The target was a DUF4258 domain-containing protein from Planctomycetales.

Target sequence: MQVIWNYEPGENVAHIEEHGLTVEDVEFVLENYESEGISHSSHRPCVFGYTPDQVYIIVVYDPIDENTVYPITAYEVAEP

Starting minibinder: NPIPEDELMDNIRKAVVQFIREQVNELVERSARGEASREEIEEFVRRVLRVIQRFQRELPGKAYTRELARQALALLLELRRRLAAQ

All structures and binding outcomes here were predicted by computation, not measured.

## Round 1: Met9Gln

Met9, on the binder's first helix, grazed target Arg44. As far as predicted binding went, Met9Gln was beneficial, and it entered the baseline. Gln9 lightly touched both Arg44 and Asp62, so a polar amide may have suited this charged patch better than methionine.

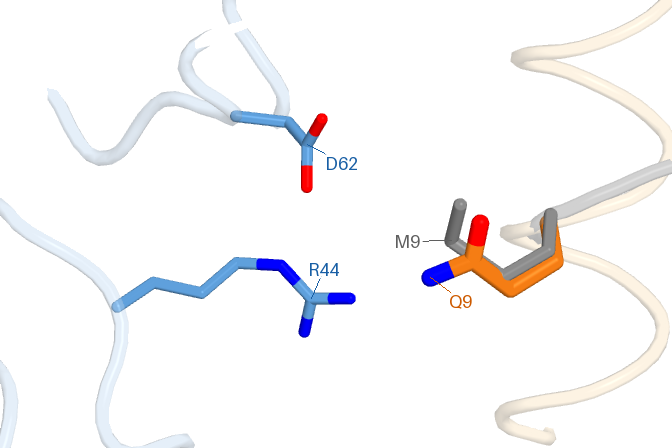
Met9Gln near target Arg44 and Asp62, with the old side chain gray, the new one orange and target residues blue. In every panel, a dashed line is a polar contact in that particular model; the description keeps to bonds found in a majority of the models.

## Round 2: Pro4Ser

Pro4, in the binder's opening loop, had no lasting target contact. With Pro4Ser, the binder was predicted to bind less readily. Ser4 also stayed clear, but neighboring Ile3 lost its packing against target His15. Proline's rigidity may have positioned the loop.

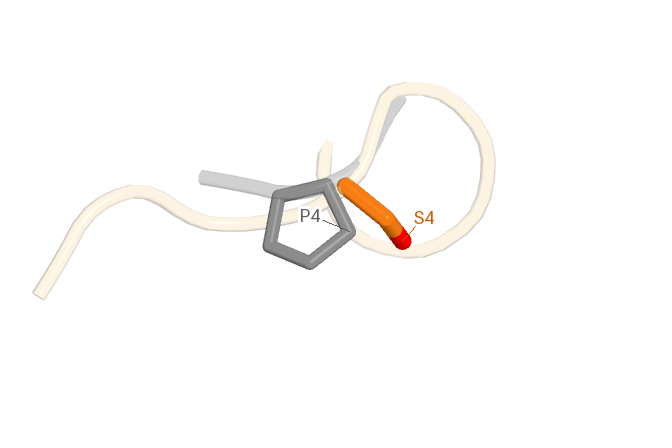
Pro4Ser, with no target residue close enough to show.

## Round 3: Val16Thr

Val16, on the binder's first helix, packed against target Ile64. Val16Thr greatly hindered modelled binding. Thr16 only brushed Ile4 and Ile64, while binder Asn11 and Val51 lost their packing on Glu11 and Ile64, respectively. Threonine resembles valine in shape, so its hydroxyl was probably unwelcome in this hydrophobic patch.

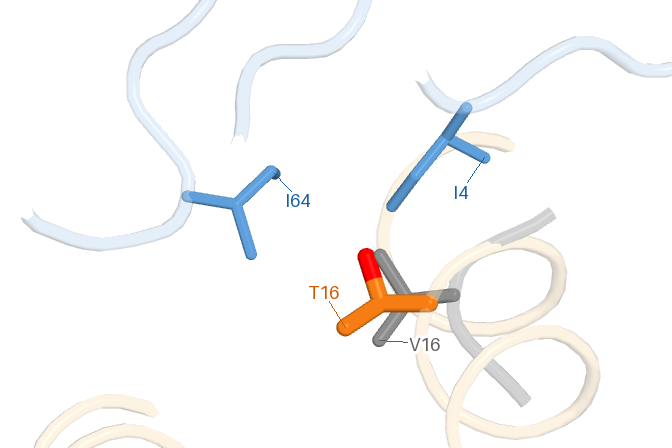
Val16Thr beside target Ile4 and Ile64.

## Round 4: Arg47Phe

Arg47, on the binder's second helix, hydrogen-bonded to target Gln2 and Thr68 and formed a salt bridge with Asp65. For predicted binding, Arg47Phe was about neutral, and the baseline stood. Phe47 rested against Ile64, Asp65 and Thr68. Binder Arg50 took over the Asp65 bridge and Val16 reached Ile4, although Asn11 and Val51 lost their packing. Gains and losses apparently balanced.

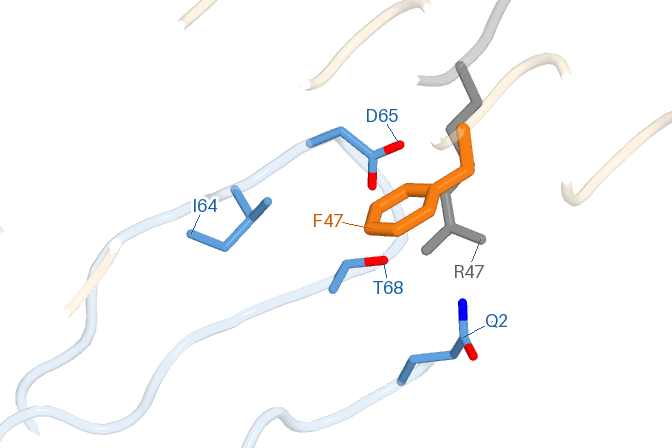
Arg47Phe among target Gln2, Ile64, Asp65 and Thr68.

## Round 5: Gln9Met+Arg47Lys+Arg54Lys

Binder Gln9 skimmed target Arg44 and Asp62, and Arg47 bonded to Gln2, Thr68 and Asp65. Arg54, also on the second helix, bridged to Asp62 and hydrogen-bonded to Pro63's backbone. Carrying all three mutations, the binder was predicted to bind far less readily. No reliable placement emerged. Lysine keeps arginine's charge but offers fewer hydrogen bonds, which may have mattered alongside the reversal of round 1.

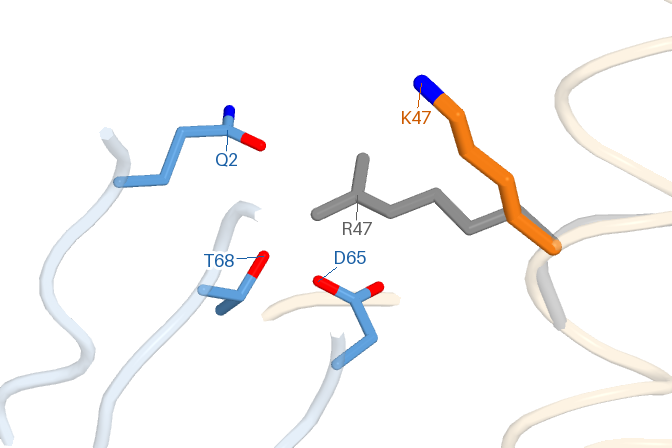
Arg47Lys overlaid on the baseline pose, near target Gln2, Asp65 and Thr68.

## Round 6: Gln56Asn

Gln56, on the binder's second helix, made no consistent target contact. Gln56Asn severely hindered predicted binding. Asn56 made none either, and binder Asn11 lost its packing on target Glu11. That loss also occurred in the neutral round 4, so the contacts did not explain the drop.

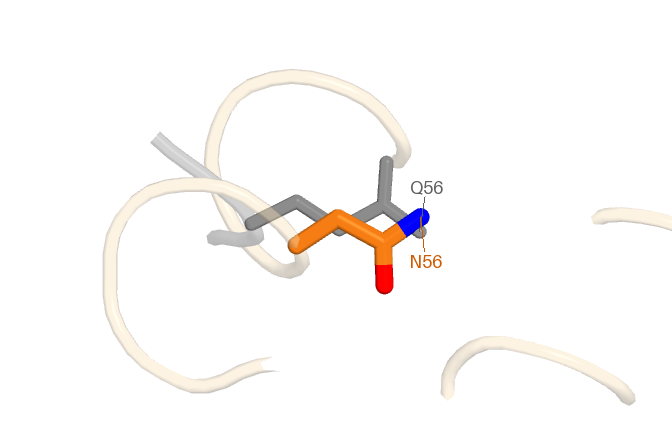
Gln56Asn, with no target residue within drawing range.

## Round 7: Asn1Pro+Arg47Phe+Gln56Asn

Binder Asn1 and Gln56 lay off the interface, while Arg47 held target Gln2, Asp65 and Thr68. As far as modelled binding went, the combination was roughly neutral and was not kept. Pro1 and Asn56 stayed clear, and Phe47, Arg50 and Val16 behaved as in round 4. Binder Gln9 gained a hydrogen bond to Asp62, but Ile3, Lys14 and Val51 lost their holds on His15, Glu11 and Ile64, respectively. The cost of Gln56Asn apparently depended on its context.

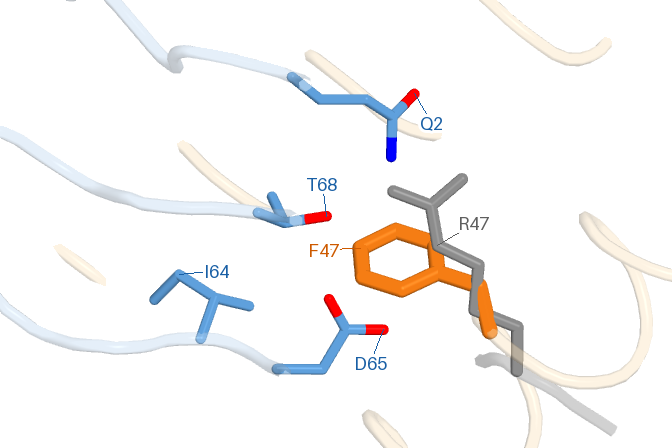
Arg47Phe with target Gln2, Ile64, Asp65 and Thr68.

## Round 8: Ile3Ala+Glu5Pro+Arg54Gln

Binder Ile3 leaned on target His15, Glu5 on the first helix paired with Arg44, and Arg54 held Asp62 and Pro63. So mutated, the binder was expected to bind much less readily. Its position became uncertain. Removing hydrophobic bulk and charge pairing together plausibly cost too much, though no single mutation could be blamed.

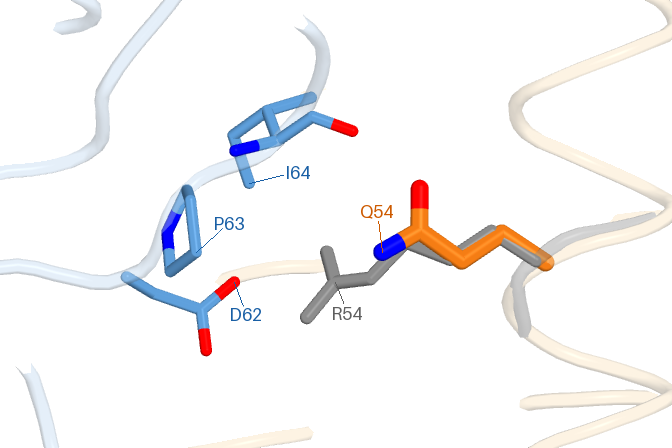
Arg54Gln superimposed on the baseline pose, by target Asp62, Pro63 and Ile64.

## Round 9: Asn11Arg+Arg47Phe+Gln56Asn

Asn11, on the binder's first helix, packed against target Glu11. Binder Arg47 bonded to Gln2, Asp65 and Thr68, and Gln56 had no steady partner. For this binder, the trio helped predicted binding, and all three joined the baseline.

Arg11 hydrogen-bonded to the backbone of target Gly10, Phe47 packed on Ile64, Asp65 and Thr68, and Asn56 stayed clear. Binder Val16 and Arg50 gained Ile4 and Asp65, while Ile3, Lys14 and Val51 lost contacts as in round 7. That comparison pointed toward arginine's longer reach at position 11, although Asn11Arg was never tested alone.

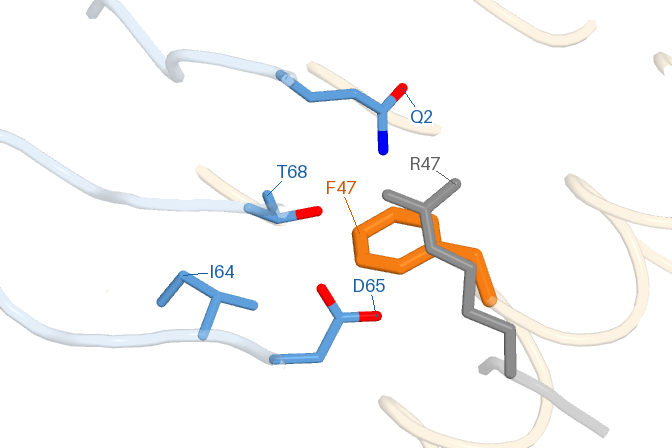
Arg47Phe against target Gln2, Ile64, Asp65 and Thr68.

## Round 10: Leu68Phe

Leu68, on the binder's third helix, had no stable target contact. In terms of computed binding, Leu68Phe was beneficial and was carried forward. Phe68 also stayed off the target, yet binder Lys14 regained its salt bridge to Glu11, and Val51 returned to Ile64 as Phe47 left it. The larger ring may have adjusted how the binder's helices sat together.

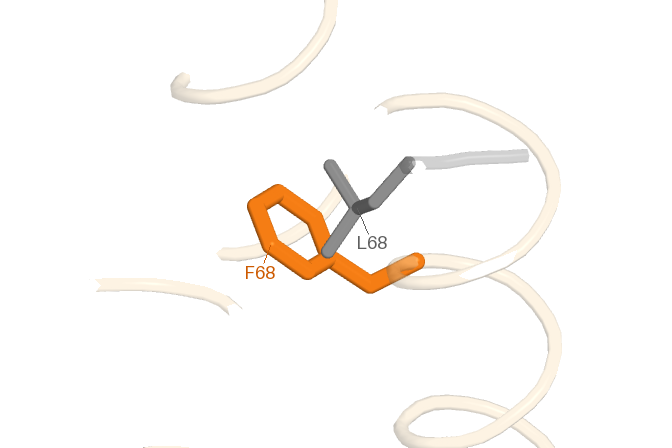
Leu68Phe with the old binder laid onto the new pose and no target residue near enough to draw.

## Round 11: Arg11Trp

Binder Arg11 now hydrogen-bonded to target His15 as well as Gly10's backbone. With Arg11Trp, the binder was predicted to bind far less readily. No dependable pose remained. Since the small Asn11 had been tolerated earlier, tryptophan's rigid bulk probably added to the cost of removing arginine's bonds.

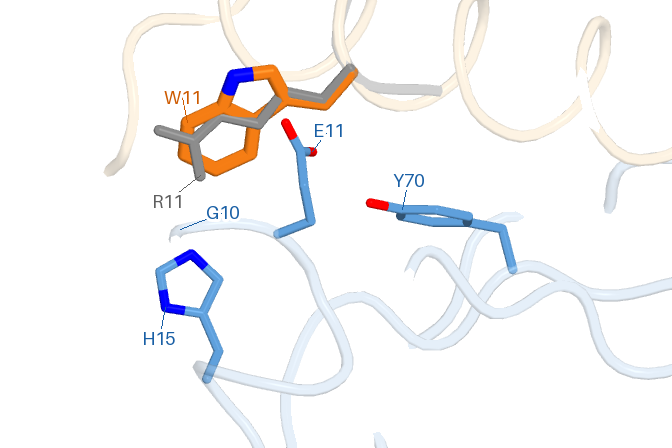
Arg11Trp overlaid on the baseline pose, near target Gly10, Glu11, His15 and Tyr70.

## Round 12: Glu5Phe+Arg11Lys+Arg50Ala

Binder Glu5 paired with target Arg44, Arg11 bonded to Gly10 and His15, and Arg50 on the second helix bridged to Asp65. Together, these mutations hindered modelled binding. Phe5 merely grazed Arg44, Ala50 lost contact, and Lys11 packed and paired with Glu11, which binder Lys14 released. Binder Gln9 gained a hydrogen bond to Arg44 and Phe47 regained Ile64, but these seemingly could not repay the lost polar contacts.

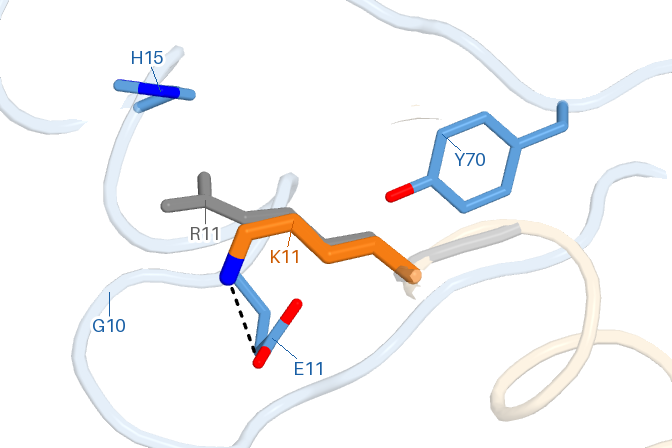
Arg11Lys near target Gly10, Glu11, His15 and Tyr70.

## Round 13: Gln53Leu

Gln53, on the binder's second helix, did not regularly touch the target. As far as predicted binding went, Gln53Leu was about neutral and was left out. Leu53 likewise stayed clear, which probably explained the tolerance.

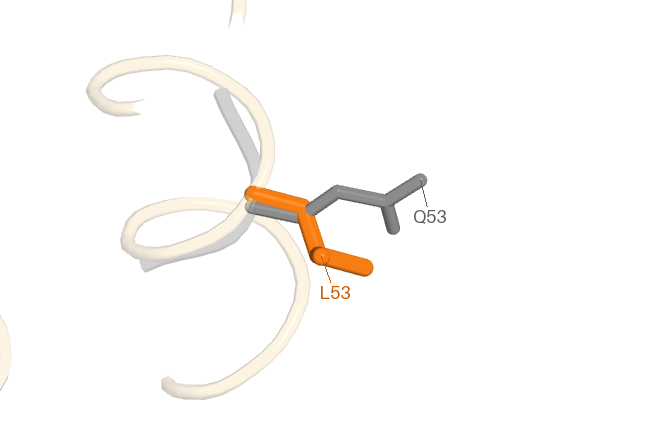
Gln53Leu, with no target residue close enough to include.

## Round 14: Glu5Gln

Binder Glu5 formed a salt bridge with target Arg44. With Glu5Gln, the binder was expected to bind much as before, and the baseline kept Glu5. Gln5 hydrogen-bonded to the same arginine, suggesting that an uncharged acceptor sufficed.

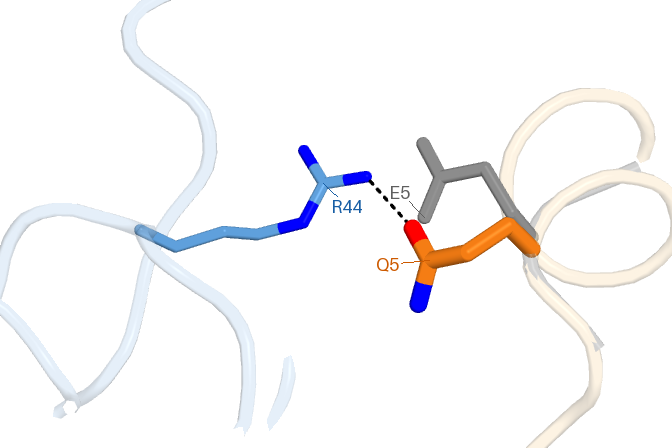
Glu5Gln facing target Arg44.

## Round 15: Arg11Asn+Arg50Lys+Arg54Tyr

Binder Arg11 held target Gly10 and His15, Arg50 held Asp65, and Arg54 held Asp62 and Pro63. Replacing all three strongly hindered predicted binding. The complex could not be modelled with confidence. Less positive charge facing this acidic surface was a plausible cause, but the individual effects were inseparable.

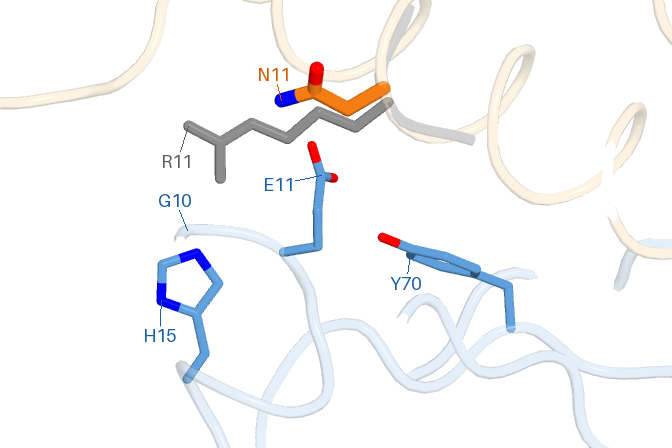
Arg11Asn laid onto the baseline pose, beside target Gly10, Glu11, His15 and Tyr70.

## Round 16: Ile12Val+Phe47Gly+Arg54Glu

Ile12, on the binder's first helix, packed against target Asp62 and Tyr70. Binder Phe47 lay on Asp65 and Thr68, and Arg54 bonded to Asp62 and Pro63. For computed binding, the set was highly detrimental. No trustworthy pose was found. Valine and glycine offered less packing, glycine could loosen the helix, and Glu54 might repel Asp62; any of these could have contributed.

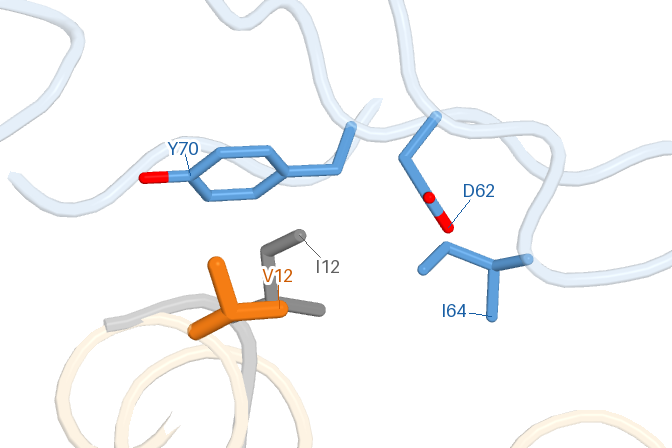
Ile12Val superimposed on the baseline pose, near target Asp62, Ile64 and Tyr70.

## The final design

The best design came from round 10 and carried Met9Gln+Asn11Arg+Arg47Phe+Gln56Asn+Leu68Phe. It was predicted to bind far better than the start, with a confidently modelled interface.

Final sequence: NPIPEDELQDRIRKAVVQFIREQVNELVERSARGEASREEIEEFVRFVLRVIQRFNRELPGKAYTREFARQALALLLELRRRLAAQ

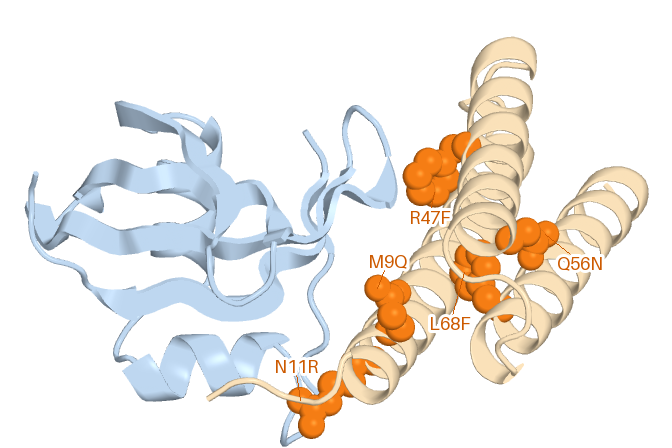
The final complex, with the target pale blue, the binder pale orange and side chains differing from the start as orange spheres.

The predictions favored hydrophobic packing on the target's strands: binder Leu8 on Ile72, Ile12 and Ala15 on Tyr70, Val16 on Ile4 and Ile64, Phe19 on Gln2 and Ile4, and Val51 on Ile64. Of these, only Val16 was probed alone, and it appeared to need a nonpolar side chain.

Around that center, they favored polar and charged partners: binder Arg11 for target Gly10 and His15, Lys14 for Glu11, Arg50 for Asp65, and Arg54 for Asp62 and Pro63. Binder position 5 accepted glutamate or glutamine opposite Arg44, position 9 preferred glutamine to methionine, and position 47 accepted arginine or phenylalanine. Off the interface, Pro4 and Phe68 were favored.

The predictions argued against threonine at binder position 16, tryptophan at 11, and Gln56Asn without Phe47. They also cautioned against replacing Arg54: every such variant lost a reliable pose, though each carried other mutations too.